# Mutating a minibinder against an archaeal LpdD-like protein

The target was an LpdD-like chaperone-like domain-containing protein from Archaea.

Target sequence: MIMAGEGKHRVWLRKQELDKGLVLMLGGGESSHVGGAAYVTPDGDEDIMEVKGHHDMKVLLPIARGACEKYGVPVMAVGGIHIENASKSDIELLVSNCMELLKCI

Starting minibinder sequence: NKEEEDSLKSLLKWAEQQIRELRRELRRLKRENKGKRTKKGKREIKRAKRKLRAMIIFAEAAKMLLEEEENQ

Structure prediction before any mutation:
């Protein structure tokens, strides 16, 4: 399990390798929640399954794209991050911390 | 740990709901496109099948990880 950030801005990523792909699970913030899933393939297909009212695709999709480019396999990134009444700076720090997770996979 | 385990349980529950919805959507698409053979209809069915397979694979991965967490 890979972690970045501290306090309410802490995020984590867990990687599960499968025979034909990679599953990434994202959580953190004040609470982890189900924000959606991003599925990216080496053929260039992208599928998004977003929970209504959630905007976790800002991090899930880039993570799925980055891992797919790195490993050359289909990737499913699933999860979400929640901070109650998040400010713009909270969101920017969460995104930055999630990009740090991507560097470590 | 407890936070990760709770998150996995929620993700699995969500994935199972997505599987049910995707199966329903796939049945609808097949009915609406029966005998039509349009490029759009074929693409929609292919996309729904791909999403369904991905969600099934994710659900199995989540179950495996939950089993590991409970055995720690």
């Amino acid at each position: 399990m890979i972690m970045a950030g501290e306090g309410k801005h802490r995020v984590w990523l867990r990687k599960q390798e499968l025979d034909k792909g990679l599953v990434l699970m994202l959580g953190g913030g004040e609470s982890s929640h189900v924000g959606g899933a991003a599925y990216v393939t080496p053929d260039g297909d992208e599928d998004i399954m977003e929970v209504k009212g959630h905007h976790d695709m800002k991090v899930l999709l880039p993570i799925a794209r980055g891992a797919c480019e790195k490993y050359g396999v289909p990737v499913m990134a699933v999860g979400g991050i929640h901070i109650e009444n998040a400010s713009k700076s909270d969101i920017e720090l969460l995104v930055s911390n999630c990009m740090e997770l991507l560097k470590c996979i | 740990n407890k936070e990760e385990e709770d998150s996995l349980k929620s993700l699995l529950k969500w994935a199972e709901q997505q599987i049910r919805e995707l199966r329903r959507e796939l049945r609808r698409l097949k009915r609406e496109n029966k005998g039509k053979r349009t490029k759009k209809g074929k693409r929609e069915i292919k996309r729904a099948k791909r999403k369904l397979r991905a969600m099934i694979i994710f659900a199995e991965a989540a179950k495996m990880l939950l089993e590991e967490e409970e055995n720690q």

Every structure and binding outcome described here came from computation rather than experiment.

## Step 1. Positions 8 and 50

The mutations L to K at position 8 and R to L at position 50 were evaluated together, and the prediction for binding was strongly unfavorable. In the parent sequence, L8 on the binder's first helix lay against target M25. R50, on the second helix, rested on target Y39 and formed salt bridges with target D45 and D47. The variant could not be placed reliably on the target. Adding charge at a hydrophobic contact and removing it beside acidic residues could each have contributed.

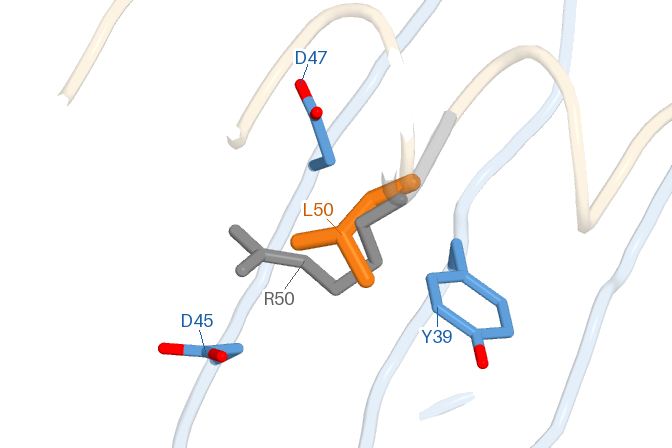
R to L at position 50 near target Y39, D45 and D47, with the old side chain gray, the new one orange and target residues blue. Dashes in these pictures mark polar contacts in a single prediction; the discussion ignores those that don't recur across predictions.

## Step 2. Position 8

The predicted binding outcome for L to N at position 8, compared with the parent sequence, was a loss. No dependable bound structure emerged. Asparagine is close to leucine in size but polar, which suggested that target M25 needed a hydrophobic partner.

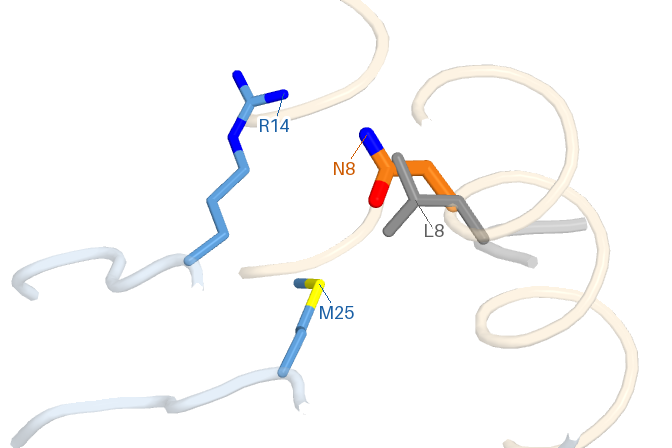
L to N at position 8, with target R14 and M25.

## Step 3. Positions 3 and 54

Introduced into the parent sequence, E to S at position 3 and A to V at position 54 produced a loss in modelled binding. Binder E3 had formed a salt bridge with target R10 and a hydrogen bond with target S32, while binder A54 sat against target Y39 and M76. The variant's placement was uncertain. Serine lacks the charge for that bridge and valine may have crowded its neighbors, but the effects could not be separated.

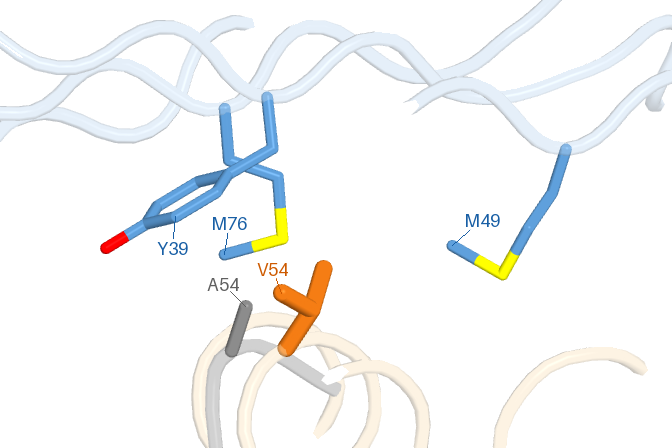
A to V at position 54, with target Y39, M49 and M76.

## Step 4. Positions 50, 58 and 68

The binder bearing R to Y at position 50, F to L at position 58 and E to S at position 68 was predicted to hold the target less well than the parent sequence. Binder F58 had covered a hydrophobic patch on the target's strands, made of V23, M25, M76 and V78, and binder E68 had paired with target R14. No clear binding mode was found. A smaller side chain on that patch, or the missing charges at 50 and 68, may have been responsible.

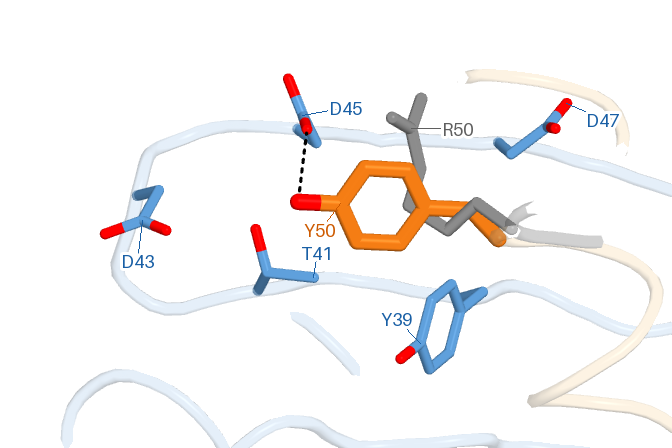
R to Y at position 50, with target Y39, T41, D43, D45 and D47.

## Step 5. Position 55

Given M to K at position 55, the variant was expected to fall short of the parent sequence in binding. Binder M55 had nestled against target M49 and M76. The new contacts could not be assigned, but lysine probably brought a charge to a nonpolar site that could not compensate for it.

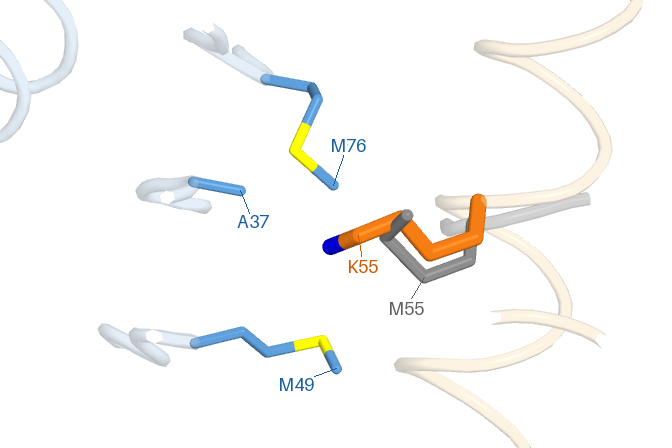
M to K at position 55, with target A37, M49 and M76.

## Step 6. Position 4

The mutation E to K at position 4 was assessed, and its computed effect on binding was unfavorable. Binder E4 had lain along target R14 and formed a salt bridge with it. The variant had no well-defined position on the target, though repulsion between lysine and that arginine was a plausible cause.

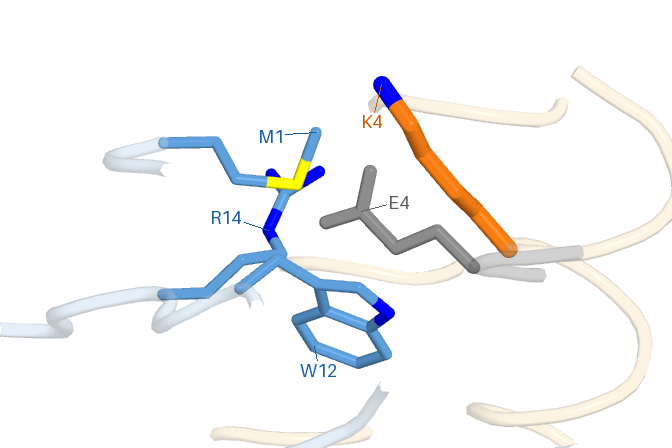
E to K at position 4, with target M1, W12 and R14.

## Step 7. Positions 8 and 65

Relative to the parent sequence, the predicted outcome for L to E at position 8 and L to P at position 65 was a loss of binding. Both binder leucines had touched target M25, and L65 also reached target Q16. The modelled complex was too uncertain to interpret. Glutamate may have suited the methionine poorly, and proline, which lacks a backbone amide hydrogen, may have disturbed the second helix.

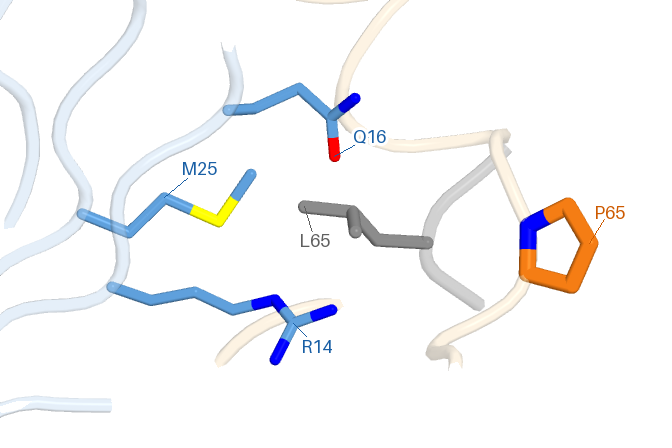
L to P at position 65, with target R14, Q16 and M25.

## Step 8. Position 4

Placed in the parent sequence, E to Q at position 4 produced essentially no net change in predicted binding. The salt bridge with target R14 disappeared, and the glutamine settled against target M1 and W12 instead. The new packing may have offset the lost bridge, so a negative charge seemed dispensable here. The starting design remained the parent sequence.

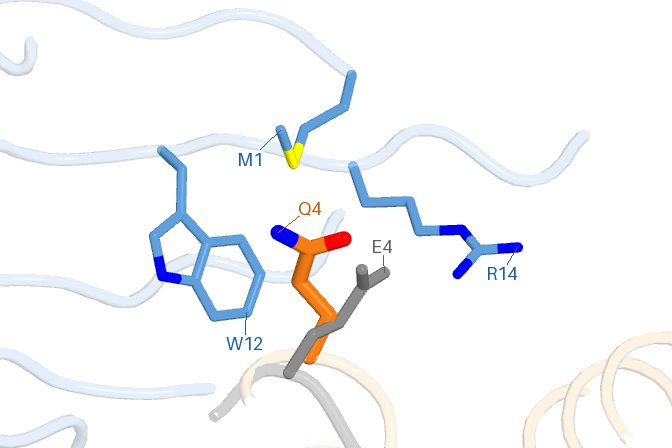
E to Q at position 4, with target M1, W12 and R14.

## Step 9. Position 39

The binder bearing K to A at position 39 was predicted to stick to the target better than the parent sequence. Neither residue made a lasting contact with the target, although binder E4 gained packing against target M1 and W12. Alanine favors helices and may have steadied the second one, but the contacts at this position did not explain the gain. The mutation was carried forward.

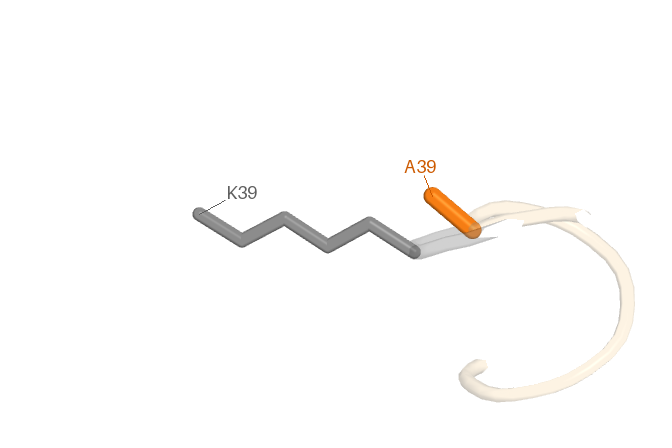
K to A at position 39, with no target residue near enough to be drawn.

## Step 10. Positions 53 and 57

Given R to E at position 53 and I to L at position 57, the variant was expected to far surpass the parent sequence in binding. Binder I57 had only grazed target L18, whereas L57 lay against both L18 and V23. Position 53 had no persistent target contact before or after. Elsewhere, binder W14 gained contact with target V78, and binder E4 lost target M1. Leucine branches farther from the backbone and may have reached the hydrophobic surface more easily, but neither mutation was tested alone. Both were kept.

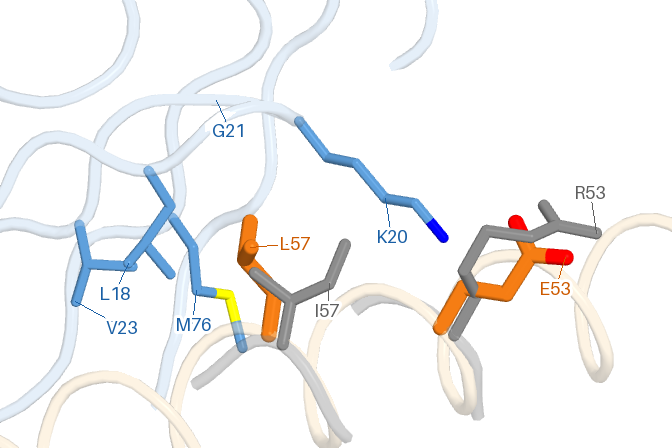
I to L at position 57 and R to E at position 53, with target L18, K20, G21, V23 and M76.

## Step 11. Position 50

When R to F at position 50 was evaluated, the prediction for binding was strongly unfavorable. The ring contacted target Y39, T41, D45, E46 and D47, but the salt bridges with D45 and D47 were gone. Binder R47 gained packing against target D47, while binder E3 lost its hydrogen bond to target S32 and binder E4 left target W12. Broad packing apparently could not replace charge pairing on this acidic surface.

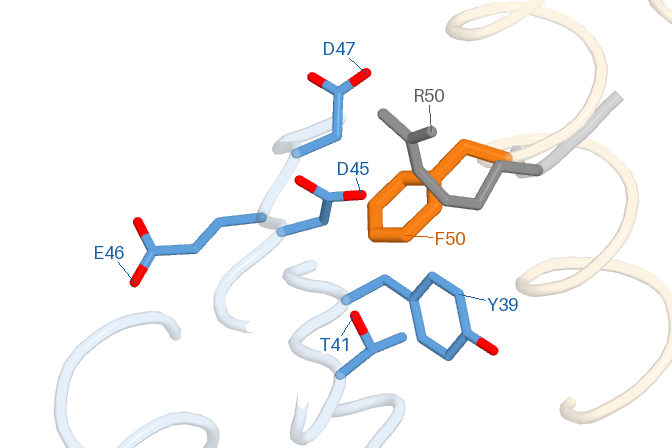
R to F at position 50, with target Y39, T41, D45, E46 and D47.

## Step 12. Positions 1, 47 and 54

The computed binding outcome for N to M at position 1, R to H at position 47 and A to S at position 54 was a large loss against the parent sequence. Binder N1 and R47 had only brushed target M1 and D47, respectively, while binder A54 sat against target Y39 and M76. No reliable complex was obtained. A hydroxyl at the largely nonpolar site around position 54 was one possible cause, but the other mutations could not be excluded.

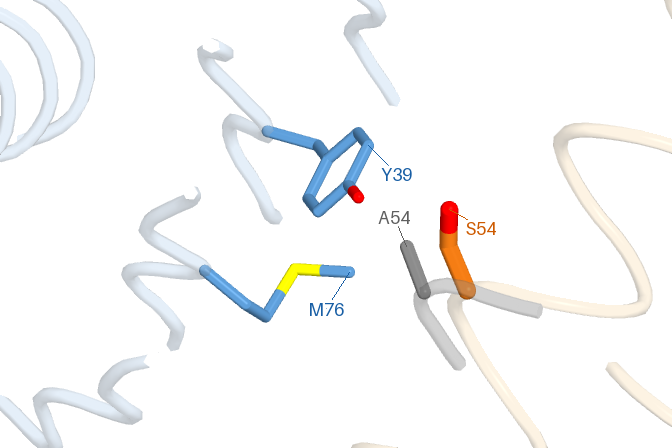
A to S at position 54, with target Y39 and M76.

## Step 13. Position 50

Introduced into the parent sequence, R to E at position 50 produced a large loss in predicted binding. The variant found no convincing position on the target. Where arginine had paired with target D45 and D47, glutamate would probably have repelled them.

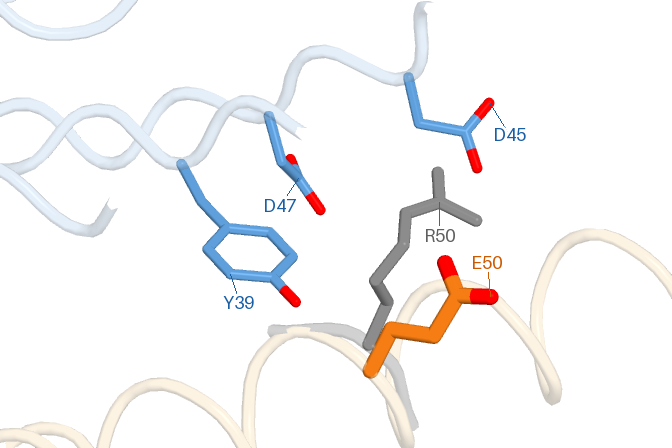
R to E at position 50, with target Y39, D45 and D47.

## Step 14. Position 8

The binder bearing L to I at position 8 was modelled as binding better than the parent sequence. Isoleucine kept the contact with target M25, while binder E4 regained target M1 and binder L57 reached target G21. Unlike the polar replacements, it preserved the site's hydrophobic character, and its different branching may have adjusted how the helices sat. This variant became the parent sequence.

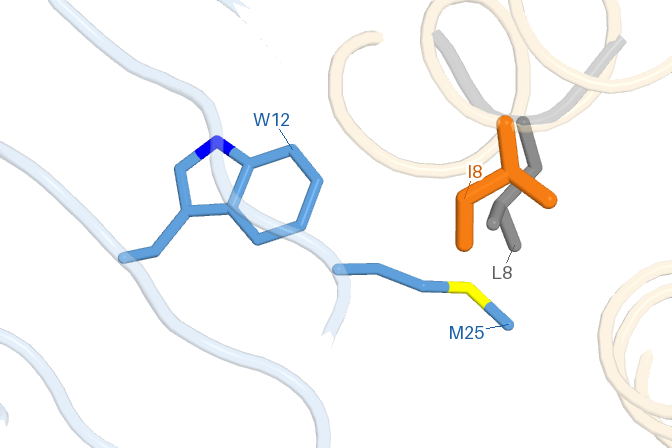
L to I at position 8, with target W12 and M25.

## Step 15. Positions 4 and 50

Given E to D at position 4 and R to Q at position 50, the variant was expected to bind less well than the parent sequence. Binder D4 lost target M1 but stayed against target W12, adding a hydrogen bond to it and a salt bridge with target R10. Binder Q50 still touched target Y39, but offered a hydrogen bond to target D47 in place of arginine's salt bridges. That sacrifice probably outweighed any benefit at position 4.

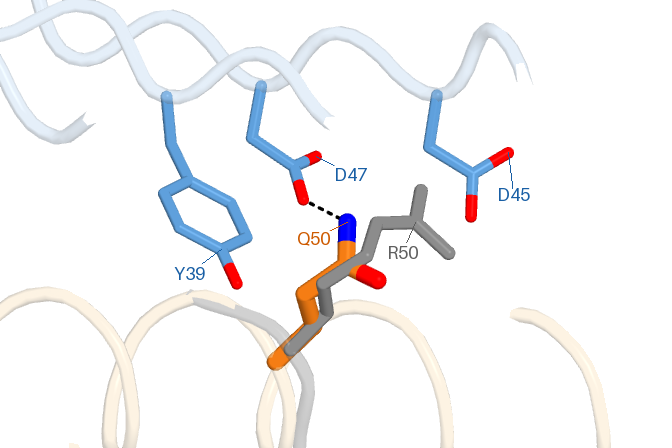
R to Q at position 50, with target Y39, D45 and D47.

## Step 16. Positions 4 and 8

The mutations E to Y at position 4 and I to R at position 8 were assessed together, and their predicted effect on binding was strongly unfavorable. Binder E4 had touched target M1 and W12, and binder I8 had touched target M25. The new arrangement was unresolved. The result matched earlier losses with polar or charged residues at position 8, although the bulky tyrosine may also have contributed.

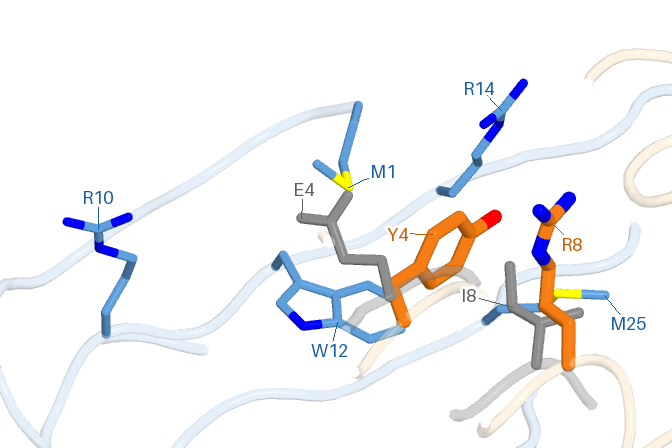
E to Y at position 4 and I to R at position 8, with target M1, R10, W12, R14 and M25.

## Step 17. Positions 4, 54 and 65

The predicted binding outcome for E to M at position 4, A to G at position 54 and L to A at position 65 was a gain over the parent sequence. Binder M4 kept target M1 and W12 and added packing against R14. Binder G54 only skimmed target Y39 and M76, where alanine had rested, and binder A65 retained leucine's contacts with target R14 and M25. Elsewhere, binder N1 settled against target M1, binder K46 formed a salt bridge with target D45, and binder R50 hydrogen-bonded to target T41.

Methionine's flexible nonpolar chain may have suited its site, and the smaller residues may have let the second helix sit closer. No single mutation could be credited, and all three were kept.

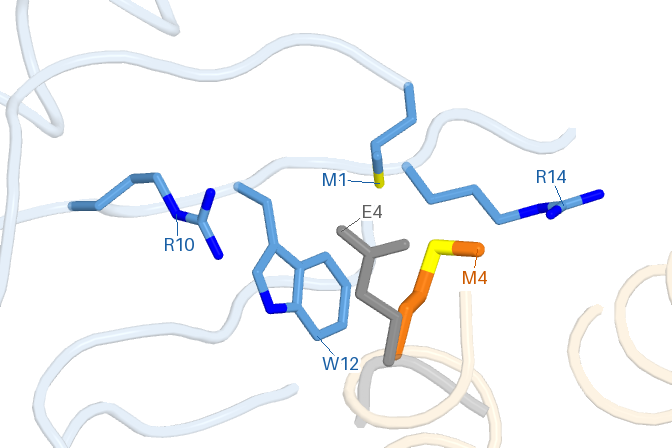
E to M at position 4, with target M1, R10, W12 and R14.

## The resulting design

The variant from step 17 was the best overall, with predicted binding far better than the starting design's and a confidently modelled interface. It carried M4, I8, A39, E53, G54, L57 and A65. In this complex, binder E53 also lay against target Y39 and hydrogen-bonded to it.

Final sequence: NKEMEDSIKSLLKWAEQQIRELRRELRRLKRENKGKRTAKGKREIKRAKRKLEGMILFAEAAKMALEEEENQ

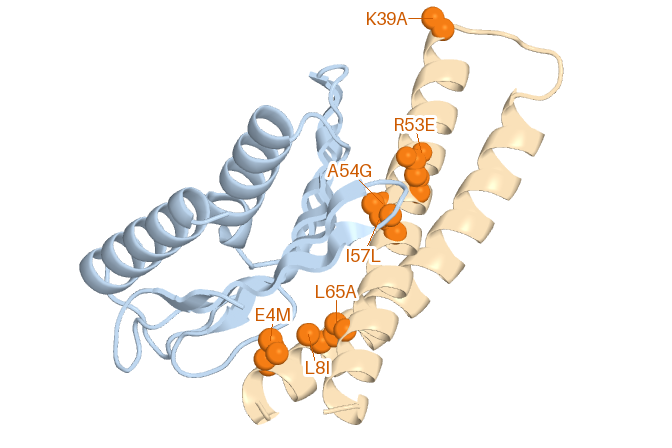
The whole final complex, with the target pale blue, the binder pale orange and side chains that differ from the start as orange spheres.

## What this target wants from a binder

The predictions favored hydrophobic side chains laid across the target's strands. These were isoleucine at binder position 8 against target M25, methionine at 55 against target M49 and M76, leucine at 57 against target L18 and V23, and phenylalanine at 58 over target V23, M25, M76 and V78. Binder L11 and W14 covered target V34 and V78, but were never varied.

Around this core, the predictions favored complementary charges, most clearly arginine at binder position 50 facing target D45 and D47. Binder E3 paired with target R10, and binder E68 and E69 with target R14, although none of these was tested alone. Position 4 tolerated neutral glutamine and held methionine in the best design, alongside small residues at 54 and 65.

The predictions argued against polar or charged residues at position 8, lysine at 4 or 55, and removing or reversing the positive charge at 50. Valine or serine at 54 and proline at 65 appeared only in losing combinations, so the case against them was weaker.